How do you grip a surface where arginines crowd together beside a small hydrophobic patch? Arginine offers both a charged tip to pair with and a long, greasy stem to lie against, and this site on a bacterial DUF559 domain-containing protein presents both to an 87-residue minibinder. All structures and binding changes here are computed, not measured.

Target sequence: MAKKKINNYLGRNFKKKREADKITKEHRSTLMSKIKSKDTRFEEDFIRELKKRTRRRFTKNVQLIKGKPDIVFERIKVCVFLDSDFWHGWQYPRWKHLLKNDFWREKIQKNRIRDRKTSAYLRRNGWTVLRIWEHSIKMNNSNQIKKILQLLQDEKD

Starting binder: EEEDEFEPVISEEEIDEDLNEYIYEFYVNPKKKKVLGNVEAIANDVNLFLIYKDGKLKIIEVGPEKMDPEIVKKGLEKMKKAIKLVE

A model of the two together, with the target as the first chain:
Amino acid sequence: MAKKKINNYLGRNFKKKREADKITKEHRSTLMSKIKSKDTRFEEDFIRELKKRTRRRFTKNVQLIKGKPDIVFERIKVCVFLDSDFWHGWQYPRWKHLLKNDFWREKIQKNRIRDRKTSAYLRRNGWTVLRIWEHSIKMNNSNQIKKILQLLQDEKD
Amino acid sequence: EEEDEFEPVISEEEIDEDLNEYIYEFYVNPKKKKVLGNVEAIANDVNLFLIYKDGKLKIIEVGPEKMDPEIVKKGLEKMKKAIKLVE
């Protein structure tokens, strides 16, 4: 049932990454640096737009909360993680076989395990945890902000 | 200023035949008669948040598409089990 959506995502994002995998080993480190830089910019753009759409105060990049959520609404215990697709393994079971380097396989799997443990810890402590994927933000930033706004309105009840 | 503490009662992962991932997580606070549930359909970028407090169940579906009714059904069944633990 999600087969068509997965194929579209893999075709778009994995084509970029597959072309990078054809690059020499020396260039792979450079490509990873470019991917990290791009991830940071989509986060900054998202937070900037969020500030325009809500009066609620939030803290960005909170280090004292486990997992260092990108966005925290402390009074209502809502935290939001902005997850890059590659680093956090969006649909990783579908594409892990495409990674030929054990370092990257282990790194992505370790990140996925850590993310699950962090989210569970926060939820156990009464937090609402929303993880928003990079591709979703890039496709429709406004829709992802609306997800947050919906959670903020429900606190009023 | 100690916050609410919930006990995890359901923590399940499901991977379907197309390798789509689903996560079911439910937490209870029996003293306050509260239940928090999260169902994620990762491929579809859709969450179902289920909140039980004060005898009322609130369901918030967040995402670009509606969650598969079969997954919603599974989530509601797990929520009902979790609610019994605080009633």
């Amino acid at each position: 049932m999600a087969k068509k959506k997965i194929n579209n995502y893999l075709g778009r994002n994995f084509k970029k990454k597959r072309e990078a995998d054809k690059i020499t080993k020396e260039h792979r480190s450079t490509l990873m640096s470019k991917i990290k830089s791009k991830d940071t910019r989509f986060e900054e753009d998202f937070i900037r737009e969020l500030k325009k759409r809500t009066r609620r105060r939030f803290t960005k990049n909170v280090q004292l909360i486990k997992g260092k959520p990108d966005i925290v609404f402390e009074r209502i215990k809502v935290c939001v993680f902005l997850d890059s697709d590659f680093w956090h393994g969006w649909q990783y079971p579908r594409w892990k076989h495409l990674l030929k380097n054990d370092f990257w396989r282990e790194k992505i799997q370790k990140n996925r395990i850590r993310d699950r443990k962090t989210s569970a810890y926060l939820r156990r402590n009464g937090w609402t945890v929303l993880r928003i994927w990079e591709h979703s933000i890039k496709m429709n930033n406004s829709n992802q902000i609306k997800k947050i706004l919906q959670l903020l309105q429900d606190e009023k009840d | 200023e100690e916050e609410d503490e919930f006990e995890p009662v359901i923590s399940e992962e499901e991977i379907d035949e197309d390798l789509n991932e689903y996560i079911y997580e439910f937490y209870v606070n029996p003293k306050k008669k509260k239940v928090l549930g999260n169902v994620e359909a990762i491929a579809n970028d859709v969450n179902l948040f289920l909140i039980y407090k004060d005898g009322k169940l609130k369901i918030i579906e967040v995402g670009p598409e509606k969650m598969d009714p079969e997954i919603v059904k599974k989530g509601l069944e797990k929520m009902k089990k979790a609610i019994k633990l605080v009633e």

Each candidate is compared with the parent, the best design so far. Edited positions belong to the binder, and the residues they touch belong to the target.

The first candidate is D18->A, at a loop residue with a backbone hydrogen bond to target R94. The result is a large predicted loss. The binder can no longer be placed reliably, so there are no new contacts to read. Perhaps aspartate helps shape the loop for that bond.

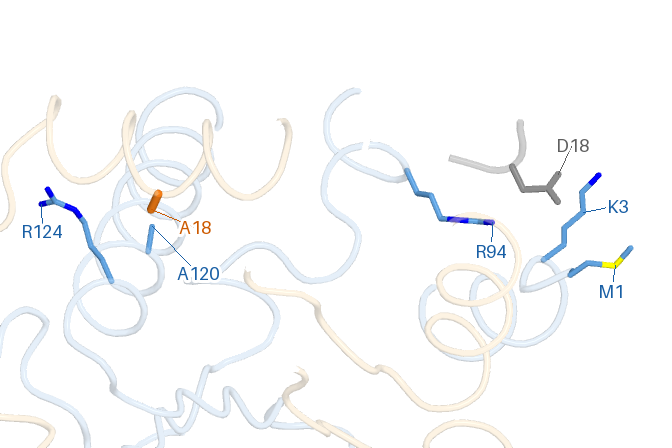
D18->A laid onto the parent's pose near target R94, with the old side chain gray, the new one orange and target residues blue. The close-ups each come from a single predicted structure, whose polar contacts are dashed; the discussion ignores those that don't recur across predictions.

N38->F changes a strand 3 residue resting against target R123. It is computed to be favorable and becomes the parent. F38 keeps the same partner, while binder P8 loosens from target R124. A flat ring probably covers the arginine better than a small amide does.

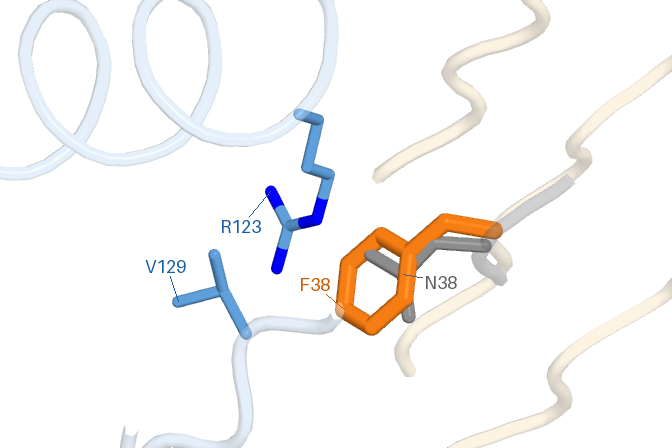
N38->F beside target R123 and V129.

Next is E21->R/L36->Q/F38->H. On strand 2, E21 touches target P93 and forms a salt bridge with R112; on strand 3, L36 grazes R123 and G126, and F38 covers R123. This is a poorer predicted binder. H38 hydrogen-bonds to R123, but R21 brings positive charge near target R112 and R116. Repulsion is a likely contributor, though the edits aren't separated.

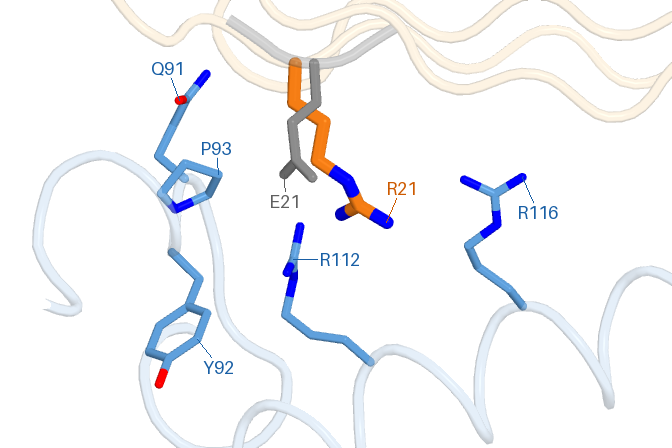
E21->R among target P93, R112 and R116.

L19->V/F38->H/I42->V alters residues lying against target R94, R123 and W133, respectively. It is predicted to be very damaging. All three partners are retained, and hydrogen bonds even appear to R94, R123 and W90, so the contacts don't explain the result.

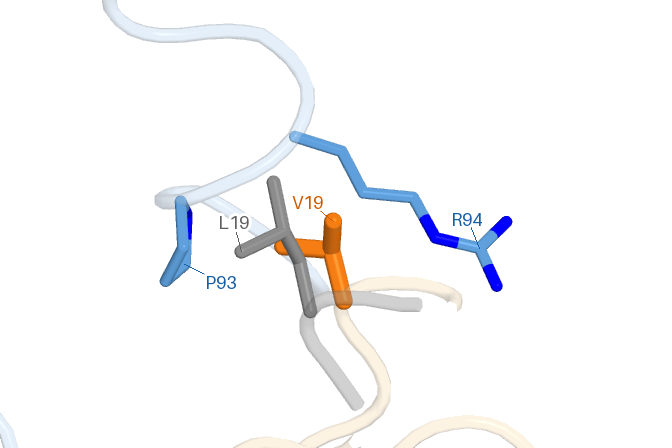
L19->V next to target P93 and R94.

In P8->L/L19->G/L36->R, P8 on strand 1 only brushes target R124, L19 on strand 2 leans on R94, and L36 skims R123 and G126. The combination brings a large predicted gain and is carried forward as the parent. L8 now packs against R124, G19 largely lets go of R94, and R36 hydrogen-bonds to T128 and pairs with E155. The added packing and polar contacts plausibly both help, but no single edit can take the credit.

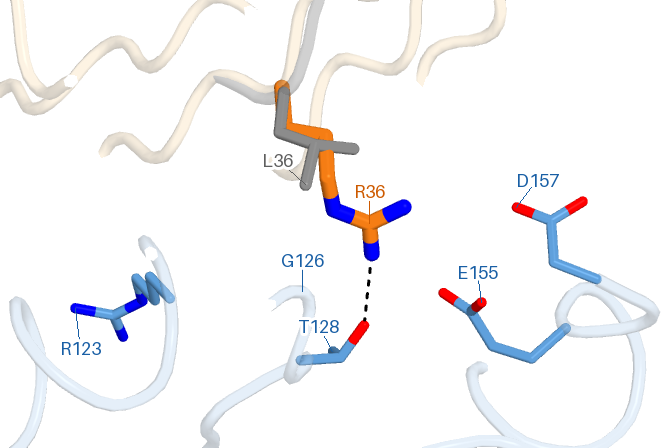
L36->R with target R123, G126, T128 and E155.

E3->Y/I23->R/K53->Y involves a loop residue with no lasting partner, a strand 2 isoleucine against target R116, and a strand 4 lysine just reaching D157. It is computed to be unfavorable. Neither tyrosine finds a steady contact, and binder R36 loses its bridge to target E155. R23 still touches R116, but their like charges probably repel.

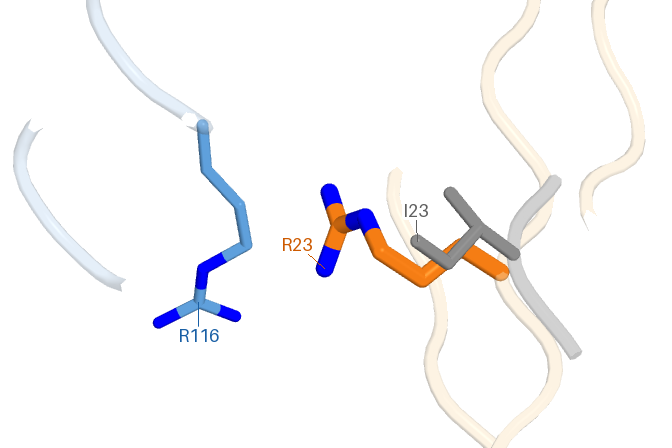
I23->R alongside target R116.

Y27->K replaces a strand 2 ring spanning target A120, R123 and R124. A large predicted loss follows. Lysine hydrogen-bonds to the R124 backbone, but the binder shifts and its F6 comes away from target R124 and G126. The tyrosine seems to seat this whole edge of the interface.

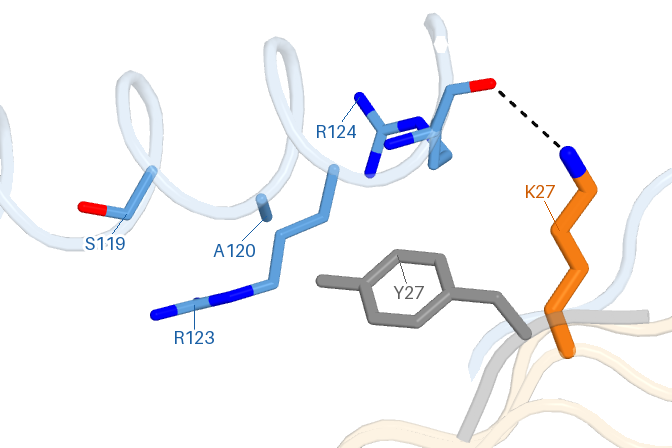
Y27->K near target A120, R123 and R124.

With I23->L/F38->H/I59->E, the first two positions contact target R116 and R123, while I59 on strand 5 has no regular partner. The candidate is a much poorer predicted binder. L23 and H38 keep their partners, but binder D45 loses target Q144 and binder V62 loses target L151. Every candidate carrying F38->H has fared badly, which casts suspicion on it without isolating it.

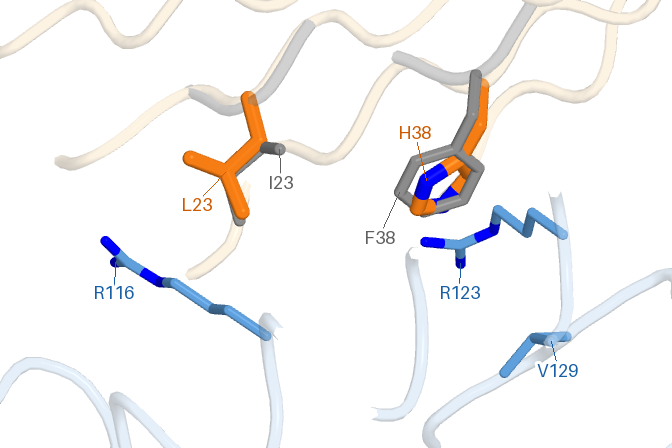
F38->H and I23->L with target R116, R123 and V129.

E21->N removes the acid that touches target P93 and pairs with R112. This is predicted to be damaging. N21 holds no steady contact, and binder E13 also loses its salt bridge to target R116. A shorter, neutral side chain apparently lacks the reach and charge this basic corner calls for.

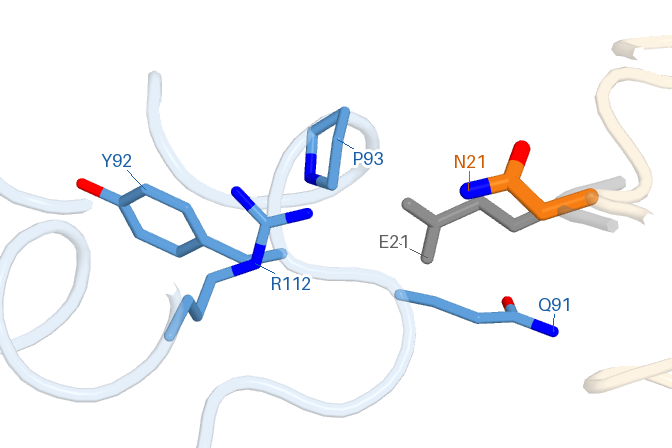
E21->N near target P93 and R112.

E25->W swaps out a strand 2 glutamate bridging target R116 and R123. The edit is computed to be strongly unfavorable. Tryptophan spreads over R116, S119, A120 and R123, while binder Y27 loses target A120. Broad packing seems a poor substitute for an acid between two positive charges.

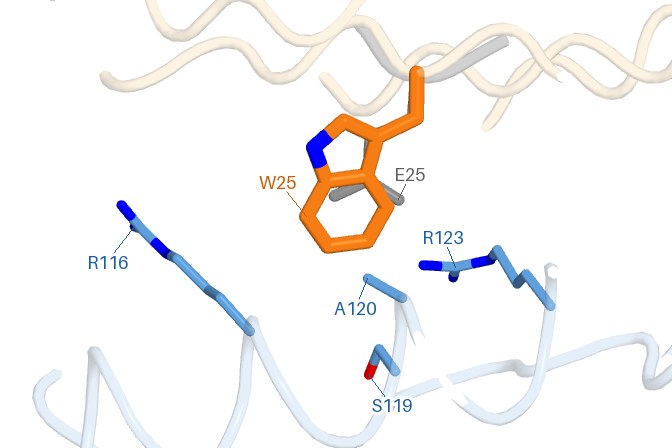
E25->W against target R116, S119, A120 and R123.

E5->D/D18->N/E21->Y edits three acids: E5 in a loop grazing target R124, D18 with its backbone bond to R94, and E21 at P93 and R112. The predicted loss is large. No trustworthy bound arrangement emerges, so the cause is unclear, although D18 and E21 have each been sensitive on their own.

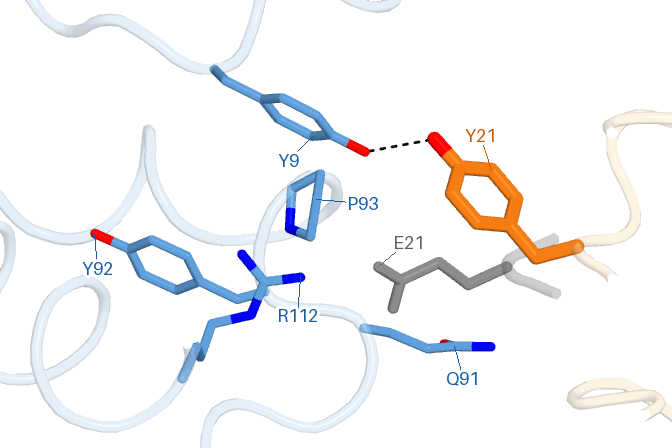
E21->Y with target Y92, P93 and R112.

K73->E reverses a charge on helix 1, where the lysine has no consistent target contact. It is predicted to be tolerated, with essentially no change, and the parent stays. E73 likewise finds no partner. Binder R36 loses its bridge to target E155, suggesting that this pairing is dispensable.

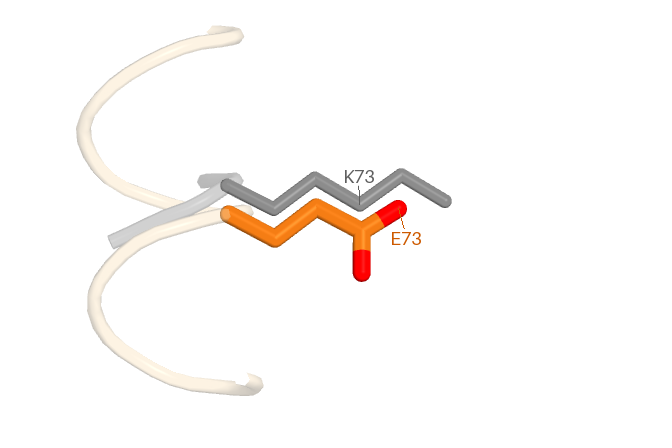
K73->E, with no target residue near enough to draw.

F49->W enlarges a strand 4 ring seated on target T128 and L151. This makes a poorer predicted binder. W49 keeps both partners and new polar contacts appear elsewhere, but binder V62 loses target L151. The bigger ring may disturb the fit around that leucine.

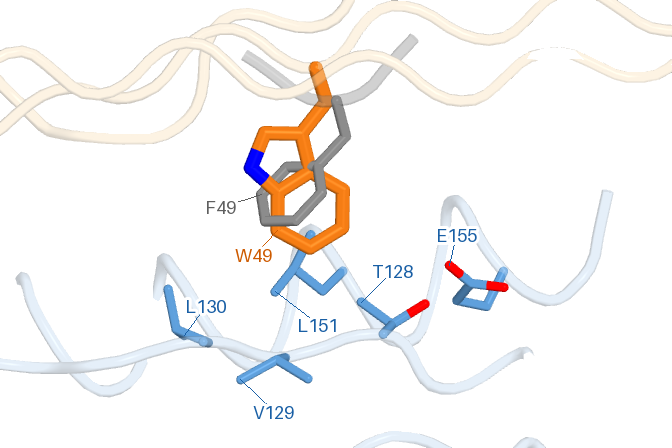
F49->W beside target T128, L130 and L151.

In F6->R/A43->V/F49->M, loop residue F6 lies on target R124 and G126 and bonds backbone to backbone with R124. A43, in another loop, brushes Q91, and F49 covers T128 and L151. Together the edits are predicted to be highly damaging. V43 meets Q91 and M49 keeps its partners, but R6 bonds to the R123 backbone instead, and binder R36 loses target T128. Extra positive charge among arginines and the removal of two rings could each contribute.

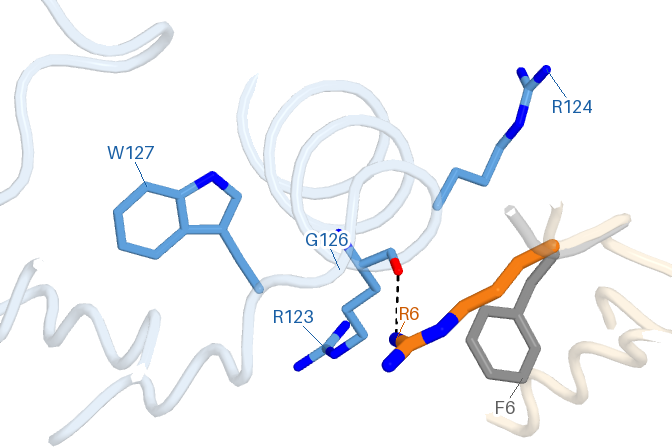
F6->R near target R123, R124 and G126, with the old binder laid onto the new pose.

F6->Q/I42->M/K58->Y changes that same loop ring, the loop isoleucine on target W133, and a strand 5 lysine paired with D154. It produces a large predicted loss. M42 adds contact with W90, but Q6 retains only the backbone bond and Y58 has no stable partner. The missing ring packing and salt bridge probably outweigh the addition.

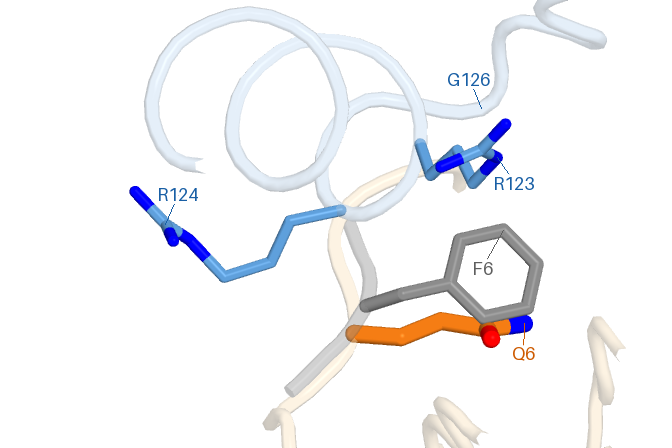
F6->Q by target R123, R124 and G126.

E13->N/E21->T/K58->Y replaces the salt-bridge partners of target R116, R112 and D154, on strands 1, 2 and 5. It is computed to be very unfavorable. The binder's placement becomes uncertain, plausibly because so much charge pairing disappears at once.

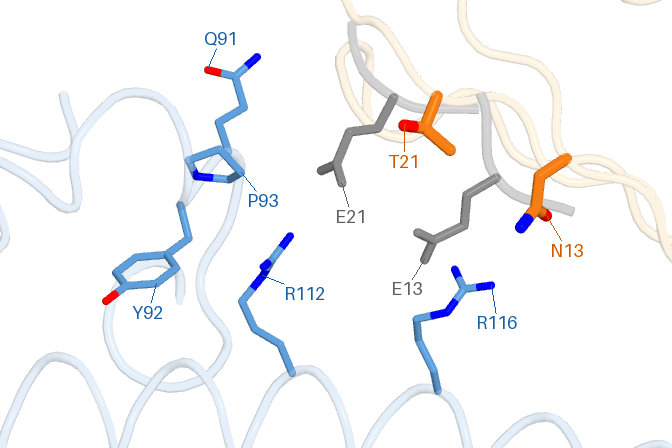
E21->T and E13->N with target P93, R112 and R116.

F6->Y adds a hydroxyl to the ring on target R124 and G126. Predicted binding is about unchanged, and the parent is kept. Y6 preserves the packing and backbone bond, so either ring appears to fit. Binder R36 again loses its bridge to target E155 at no evident cost.

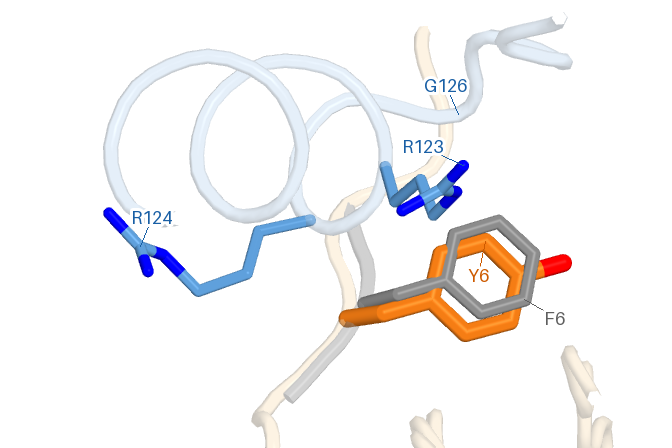
F6->Y beside target R123, R124 and G126.

The best design overall is P8->L/L19->G/L36->R/N38->F, a far better predicted binder than the start, with a confidently modelled interface.

Final binder: EEEDEFELVISEEEIDEDGNEYIYEFYVNPKKKKVRGFVEAIANDVNLFLIYKDGKLKIIEVGPEKMDPEIVKKGLEKMKKAIKLVE

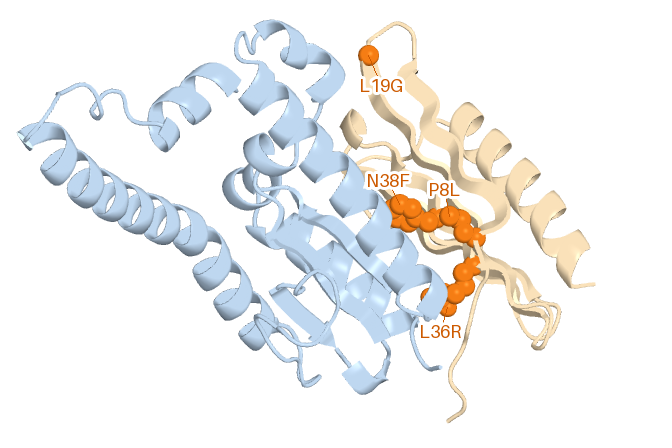
The whole final complex, with the target pale blue, the binder pale orange and side chains differing from the start as orange spheres.

The predictions favor meeting this target's arginines in two ways. Acids at binder positions 21 and 25 pair with target R112, R116 and R123, supported by binder E13. Aromatic or aliphatic groups supply the packing: binder Y27 and F38 on target R123, binder F6 or Y6 and L8 on target R124, and binder I23 on target R116. Single edits give the clearest support for binder E21, E25, Y27 and F38, and for keeping D18 in its loop.

Beyond the arginines, the predictions favor phenylalanine over tryptophan at binder position 49, against target T128 and L151. Binder R36, D45 and K58 provide polar contacts to target T128, K147 and D154, respectively, though their individual worth is untested. Avoid placing positive charge beside the target's arginines, neutralizing the acids that face them, or giving up the rings that lie on them. Added contacts alone do not guarantee a predicted gain.